Substitutions in a nanobody designed against a DUF4158 domain-containing protein

The target was a DUF4158 domain-containing protein from an unclassified Thermoactinomyces.

Target sequence: MSPAQAFIHRKELERVYKPSGEEVRFVYELTRGPKSLLSAMILLKTSQRLGYFPKLEEVPAQIVDYIRDRMKLPLLLL

Starting nanobody, numbered sequentially along the chain: EVQLVESGGGLVQAGGSLRLSCVASGITSSLLAMAWYRQPPGNERDWVATILGDLTRYADSVKGRFTVSRDNAKNTLYLQMNSLEPEDTATYYCWDRNRKIWGQGTLVTVSS

Co-folded model of the target and the binder:
């Protein structure tokens, strides 16, 4: 995490960016591979808040890491 | 408020082609996570195609014949339908996953 990145409170991560089981299934039906699955979920969850697709490289690492972690168990249960 | 309006439906002979449009009106961002559904006469609404960014997926019954695409500059979702069959007869709806809104539908009738 660089000094220039804003810190995101845990409650906001959970409220805005937590993938649901249905959303994980939705993304899994669209694409294959762990990088593609993560990218698709990041675009889905960030666009829900922003109303547009951000450039993936501009998404804060804290959000990316949170989504990656939250996808692990639901993907195993598919 | 945001509304979705489908157009481009009509009567076409089997083997023919149509392109459907779904235009978002009102204050809108890009059409990001969208789908097409269809409802055959007297039947339930069936999923046809989905688009999320560059990712697309199609129902088996339409693969190779239908193509979903998006023009963000025009806030328009398209469904190109080729090699149409009578079984494709339905009212076609676009759906915006993020906003959870449906269009009003456009009727496609494929004659034998």
């Amino acid at each position: 995490m660089s000094p220039a990145q804003a810190f995101i409170h845990r409650k906001e991560l959970e409220r805005v960016y937590k993938p649901s089981g249905e959303e994980v299934r939705f993304v899994y039906e669209l694409t294959r591979g762990p990088k593609s699955l993560l990218s698709a979920m990041i675009l889905l969850k960030t666009s829900q808040r922003l109303g547009y697709f951000p450039k993936l490289e501009e998404v804060p690492a804290q959000i990316v890491d949170y989504i990656r972690d939250r996808m692990k168990l639901p993907l195993l249960l598919l | 408020e945001v509304q979705l309006v489908e157009s481009g439906g009509g009567l076409v002979q089997a083997g023919g082609s149509l392109r459907l449009s779904c235009v978002a009106s009102g204050i809108t961002s890009s059409l990001l996570a969208m789908a097409w559904y269809r409802q055959p006469p007297g039947n339930e609404r069936d999923w046809v195609a989905t688009i999320l960014g560059d990712l697309t997926r199609y129902a088996d019954s339409v693969k190779g014949r239908f193509t979903v695409s998006r023009d963000n500059a025009k806030n328009t979702l398209y469904l190109q339908m080729n090699s149409l069959e009578p079984e494709d007869t339905a009212t076609y709806y676009c759906w915006d996953r993020n906003r959870k809104i449906w269009g009003q539908g456009t009727l496609v009738t494929v004659s034998s």

All structures here were modelled, and every effect on binding was predicted from those models rather than measured.

1. The first candidate changed N to S at position 98, in the nanobody's CDR3, and ranked far lower than the starting design. N98 had hydrogen-bonded to target S47 and rested against Q48. Serine may have been too short to do the same, although the complex could not be modelled reliably.

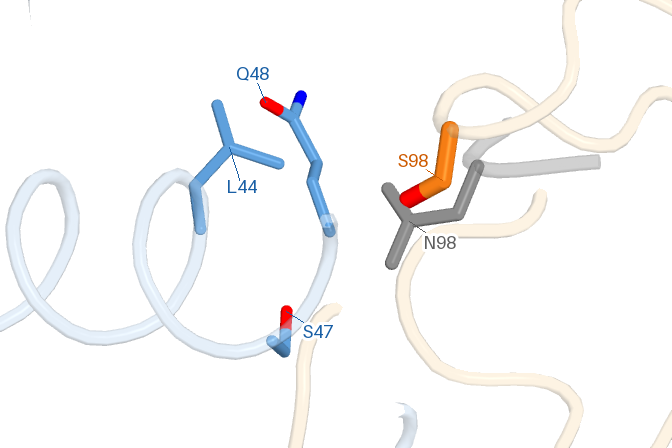
N to S at position 98, with the old side chain in gray, the new one in orange and target L44, S47 and Q48 in blue. In every panel, a dashed line is a polar contact in that particular model; some don't hold up in repeat predictions, and the text doesn't count them.

2. Three CDR2 substitutions came next: T to F at position 50, T to V at position 56 and R to Y at position 57. Together they ranked far lower. T50 had lain against target F26 and L30, T56 had grazed L30, and R57 had hydrogen-bonded to the backbone of E29. No dependable structure emerged, and the blame could not be divided.

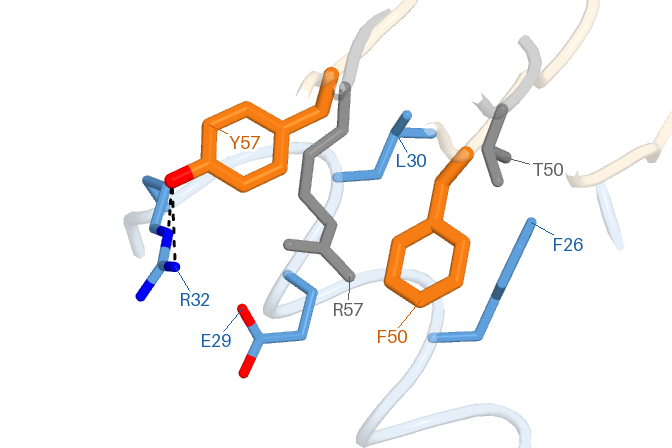
R to Y at position 57 and T to F at position 50, with target F26, E29, L30 and R32.

3. Changing G to F at position 53, in CDR2, gave a much lower rank. The glycine had only brushed the target's own F53, whereas the new ring met both that residue and L43. Elsewhere, however, binder L55 lost target T31, and binder N98 lost its hydrogen bond to S47. The ring may have made room for itself by shifting the rest of the interface.

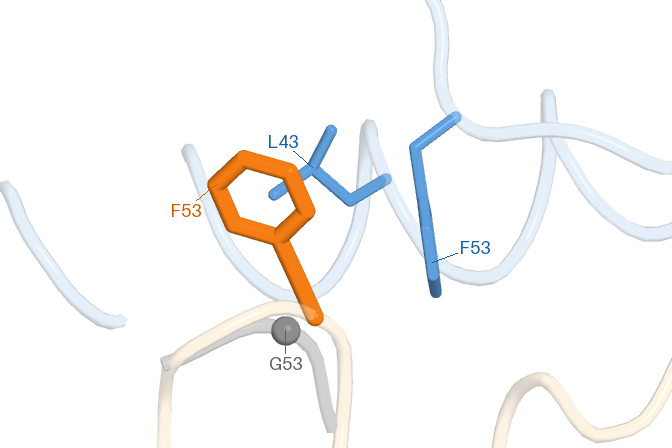
G to F at binder position 53, with target L43 and F53.

4. This candidate combined L to Q at position 32, in CDR1, with G to I at position 53 and L to F at position 55, in CDR2. It ranked far lower than the starting design. L32 had sat against target S47, Y52 and F53, G53 near F53, and L55 against L30 and T31. The new model was too uncertain to show what replaced those contacts.

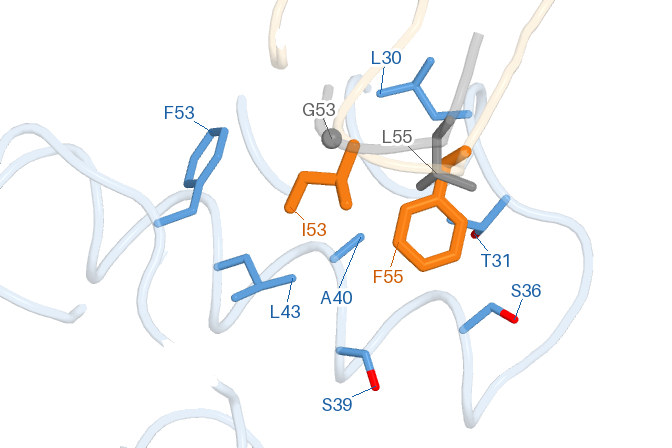
L to F at position 55 and G to I at position 53, with target L30, T31, S36, S39, A40, L43 and F53.

5. On its own, L to F at position 55 ranked higher, and this candidate became the current lead. The ring kept leucine's contacts with target L30 and T31 and extended to S36, S39, A40 and L43 along a helix. That broader coverage apparently outweighed the loss of the hydrogen bond between binder N98 and target S47. The previous combination had therefore contained a useful substitution.

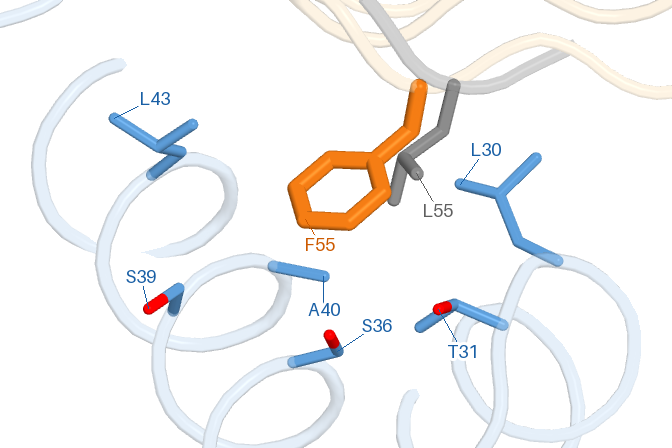
L to F at position 55, with target L30, T31, S36, S39, A40 and L43.

6. With R to N at position 57, in CDR2, the design ranked lower than the current lead. Asparagine preserved the hydrogen bond to the backbone of target E29 and the contact with L30, but no longer lay against E29. This suggested that arginine's long side chain offered something beyond the hydrogen bond.

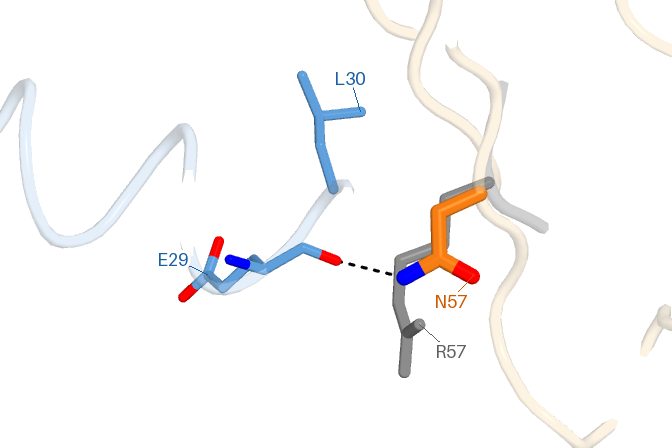
R to N at position 57, beside target E29 and L30.

7. One substitution went into each CDR: S to G at position 29, L to P at position 52 and R to W at position 97. The result ranked far lower. S29 had no consistent partner, but L52 had nestled among target L30, A40, L44 and F53, and R97 had formed a salt bridge with E22 while leaning on F26. Losing the leucine or the charge could have been costly, though there was no trustworthy complex to inspect.

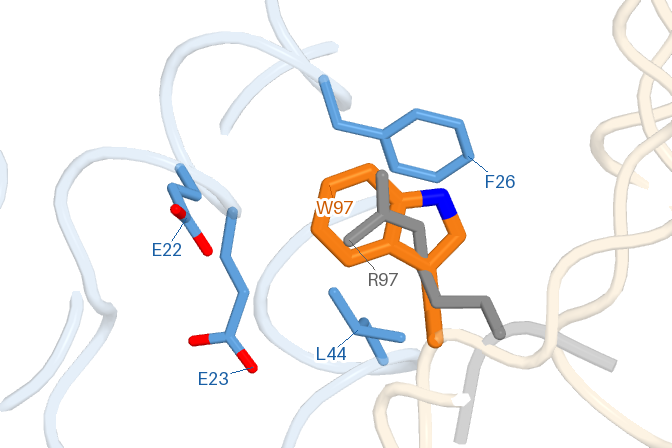
R to W at position 97, with target E22, E23, F26 and L44.

8. The substitution of G to Q at position 53 ranked higher and joined F55 in the current lead. Glutamine settled against target L43 and F53, where glycine had offered almost nothing. Phenylalanine had reached the same residues in candidate 3, so reaching them was not enough. A slimmer, more flexible side chain may have fitted more easily, although the two candidates also differed at position 55.

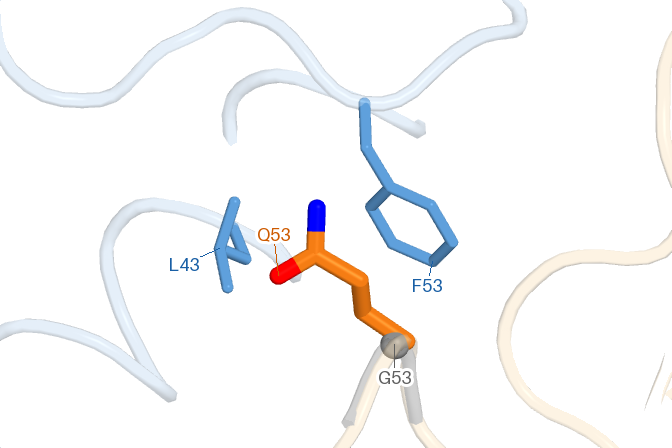
G to Q at binder position 53, with target L43 and F53.

9. Next came F to M at position 55, which ranked lower. Methionine still touched target L30, T31 and A40 but gave up S36, S39 and L43. Binder T50 also lost target L30, and binder Q53 lost L43. Hydrophobic character alone seemed insufficient here, and the broad ring may have helped seat its neighbours.

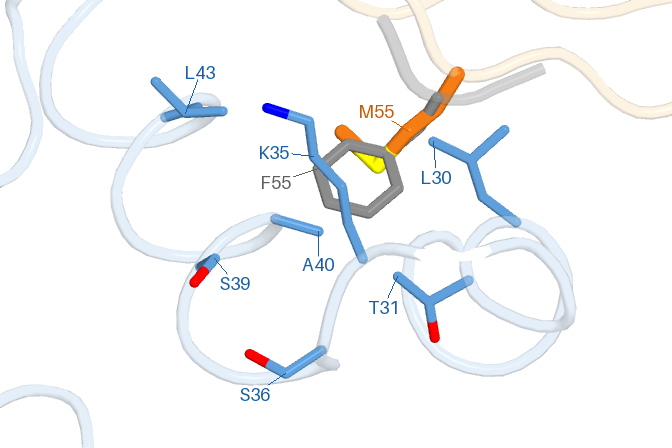
F to M at position 55, with target L30, T31, K35, S36, S39, A40 and L43.

10. A candidate carrying F to D at position 55 ranked far lower. It could not be placed on the target with any certainty. Aspartate is short and charged, so it was probably ill suited to the largely nonpolar surface around target L30, A40 and L43 that the ring had covered.

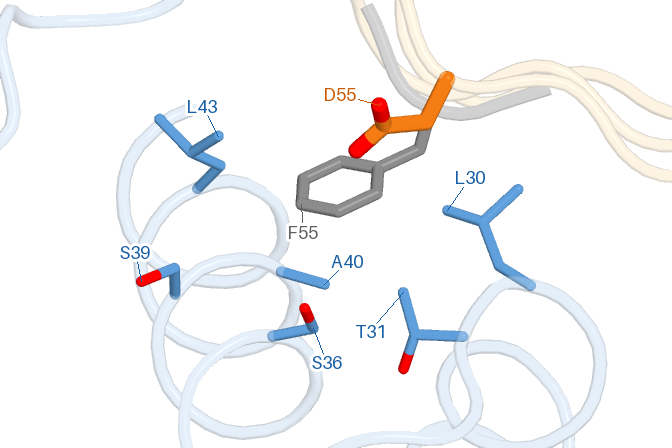
F to D at position 55, with target L30, T31, S36, S39, A40 and L43.

11. Exchanging L to I at position 52, in CDR2, sent the rank far lower. Leucine had fitted among target L30, A40, L44 and F53, and its isomer yielded no reliable complex. Isoleucine is similarly hydrophobic but branches closer to the backbone, which suggested a strict demand on shape at this position.

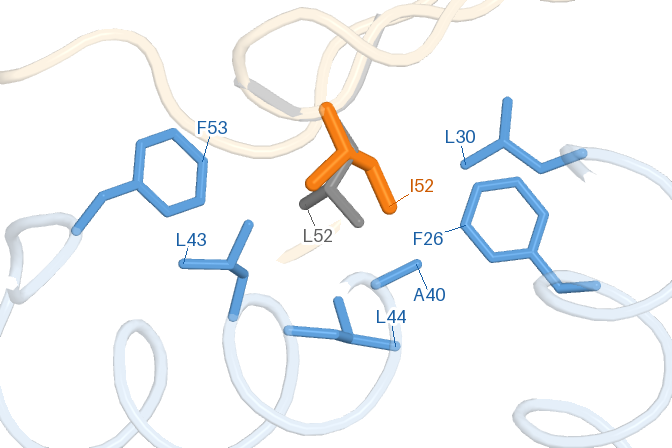
L to I at position 52, with target F26, L30, A40, L43, L44 and F53.

12. This candidate joined S to N at position 30 and L to G at position 32, in CDR1, with N to F at position 98, in CDR3. It ranked higher, and all three passed into the current lead. Where S30 had only grazed target G51, N30 rested against it and made a backbone-to-backbone hydrogen bond. G32 surrendered leucine's contacts with target S47, G51 and Y52 and kept only a faint touch on F53. F98 traded a hydrogen bond to target Q48 for contacts with E22, E23, F26 and L44. Meanwhile, binder A33 and L52 gained target F26, and binder K100 formed a salt bridge with E22. The nanobody seemed to have settled toward the helix bearing F26, but no single substitution could be credited.

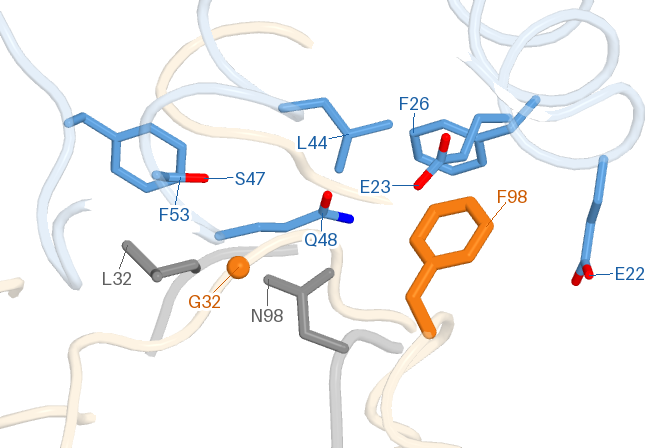
N to F at position 98 and L to G at position 32, with target E22, E23, F26, L44, S47, Q48 and F53.

13. Within CDR2, T to W at position 50, L to V at position 52 and Q to F at position 53 together ranked far lower. T50 had touched target F26, Q53 had touched F53, and L52 had contacted both along with L30, A40 and L44. The new arrangement was unresolved. Valine shares isoleucine's early branching, making it a plausible suspect, but either added aromatic group could also have crowded the interface.

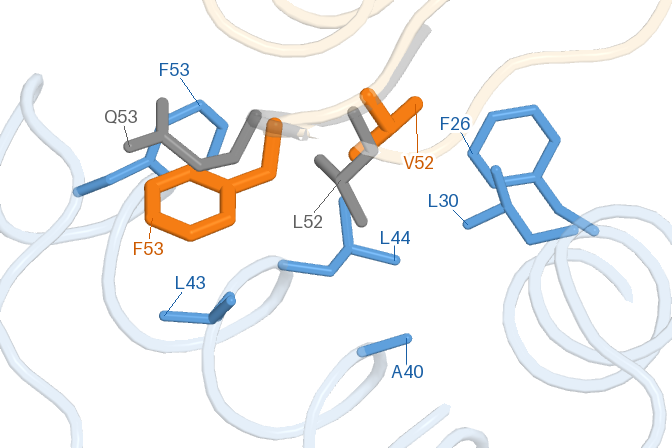
L to V at position 52 and Q to F at position 53, with target F26, L30, A40, L43, L44 and F53.

14. Another candidate changed A to Y at position 33, F to L at position 55 and F to L at position 98. Its rank was much lower. The small A33, in CDR1, had sat against target F26, while the rings had covered the surfaces around target A40 and F26. Tyrosine may have been too large and the leucines too small, but no convincing model was available to confirm either idea.

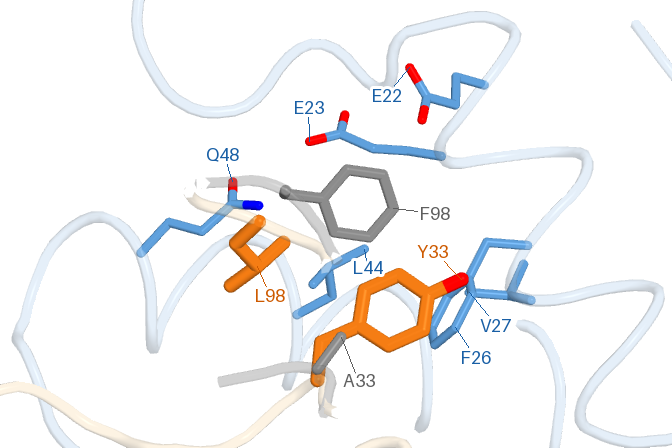
F to L at position 98 and A to Y at position 33, overlaid on the earlier design's pose, with target E22, E23, F26, V27, L44 and Q48.

15. After N to D at position 30, the design ranked about level with the current lead, which was retained. Aspartate kept the backbone hydrogen bond with target G51 and leaned on Y52 instead of G51. A bond between backbones needs no particular side-chain group, which may explain the tolerance.

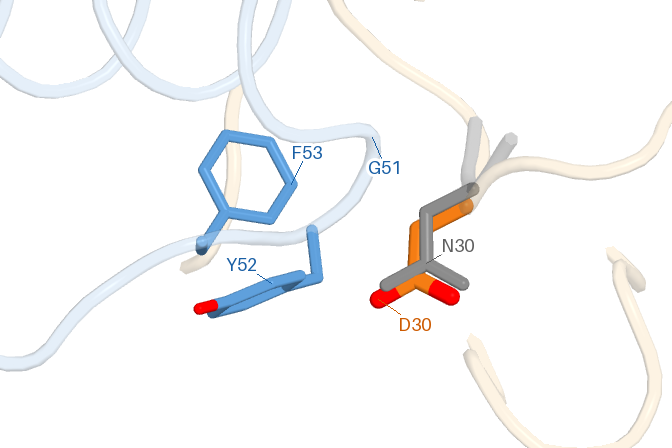
N to D at position 30, beside target G51, Y52 and F53.

16. Combining N to G at position 30, F to L at position 55 and R to K at position 57 produced a lower rank. G30 lost the hydrogen bond with target G51, perhaps because glycine loosened the loop. L55 only skimmed target A40, and K57 kept the bond to the E29 backbone but lost L30. Contact thinned at every changed position, so any of them might have contributed.

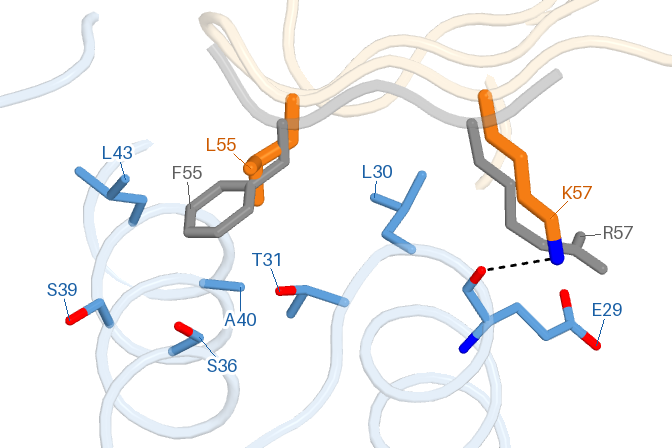
F to L at position 55 and R to K at position 57, with target E29, L30, T31, S36, S39, A40 and L43.

17. Substituting G to D at position 32 left the candidate ranked far lower. Glycine had made only glancing contact with target F53, and the aspartate variant had no well-defined placement. Since the larger leucine had been accommodated in earlier designs, charge beside an aromatic surface was a plausible cause, though the available space may also have narrowed.

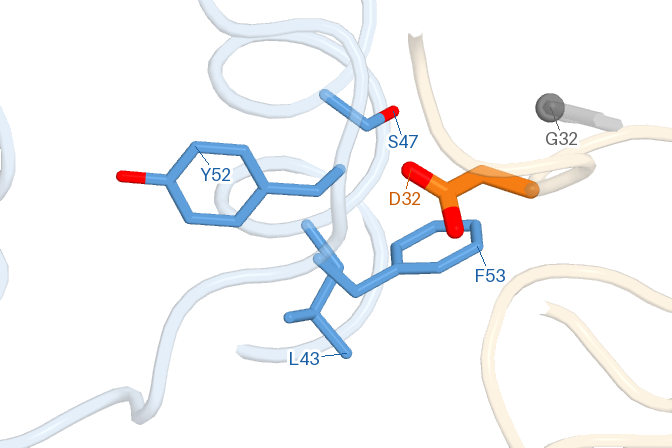
G to D at position 32, overlaid on the earlier design's pose, with target L43, S47, Y52 and F53.

The best design overall was candidate 12, which ranked far higher than the start and had a confidently predicted interface. It carried S to N at position 30, L to G at position 32, G to Q at position 53, L to F at position 55 and N to F at position 98.

Final nanobody: EVQLVESGGGLVQAGGSLRLSCVASGITSNLGAMAWYRQPPGNERDWVATILQDFTRYADSVKGRFTVSRDNAKNTLYLQMNSLEPEDTATYYCWDRFRKIWGQGTLVTVSS

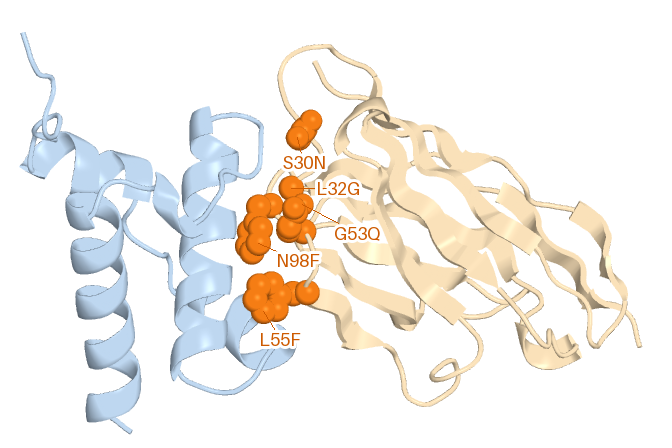
The whole final complex, with the target in pale blue, the binder in pale orange and the side chains that differ from the start as orange spheres.

For this target, the predictions favored close hydrophobic coverage of F26, L30, A40, L44 and F53. On the binder, that meant leucine at position 52 in the middle of the patch and phenylalanine at position 55, reaching from target L30 to the helix around A40. Glutamine suited position 53, and the small A33 and T50 lay against target F26. Phenylalanine at position 98, glycine at position 32 and asparagine at position 30 were favored as a set, with aspartate doing about as well at position 30.

Around that core, the favored model had salt bridges from binder R97 and K100 to target E22, although R97 also lay near the like charge of target R25. Binder R57 hydrogen-bonded to the backbone of target E29, and the backbone of binder N30 paired with that of G51. Binder S29 also touched target G51, and framework R70 touched target F53.

The predictions argued against aspartate at binder positions 32 and 55, branching near the backbone at position 52, phenylalanine at position 53, giving up the ring at position 55 and shortening R57 to asparagine. They favored side chains that covered more of the target's nonpolar surface while leaving the neighbouring hydrophobic contacts in place.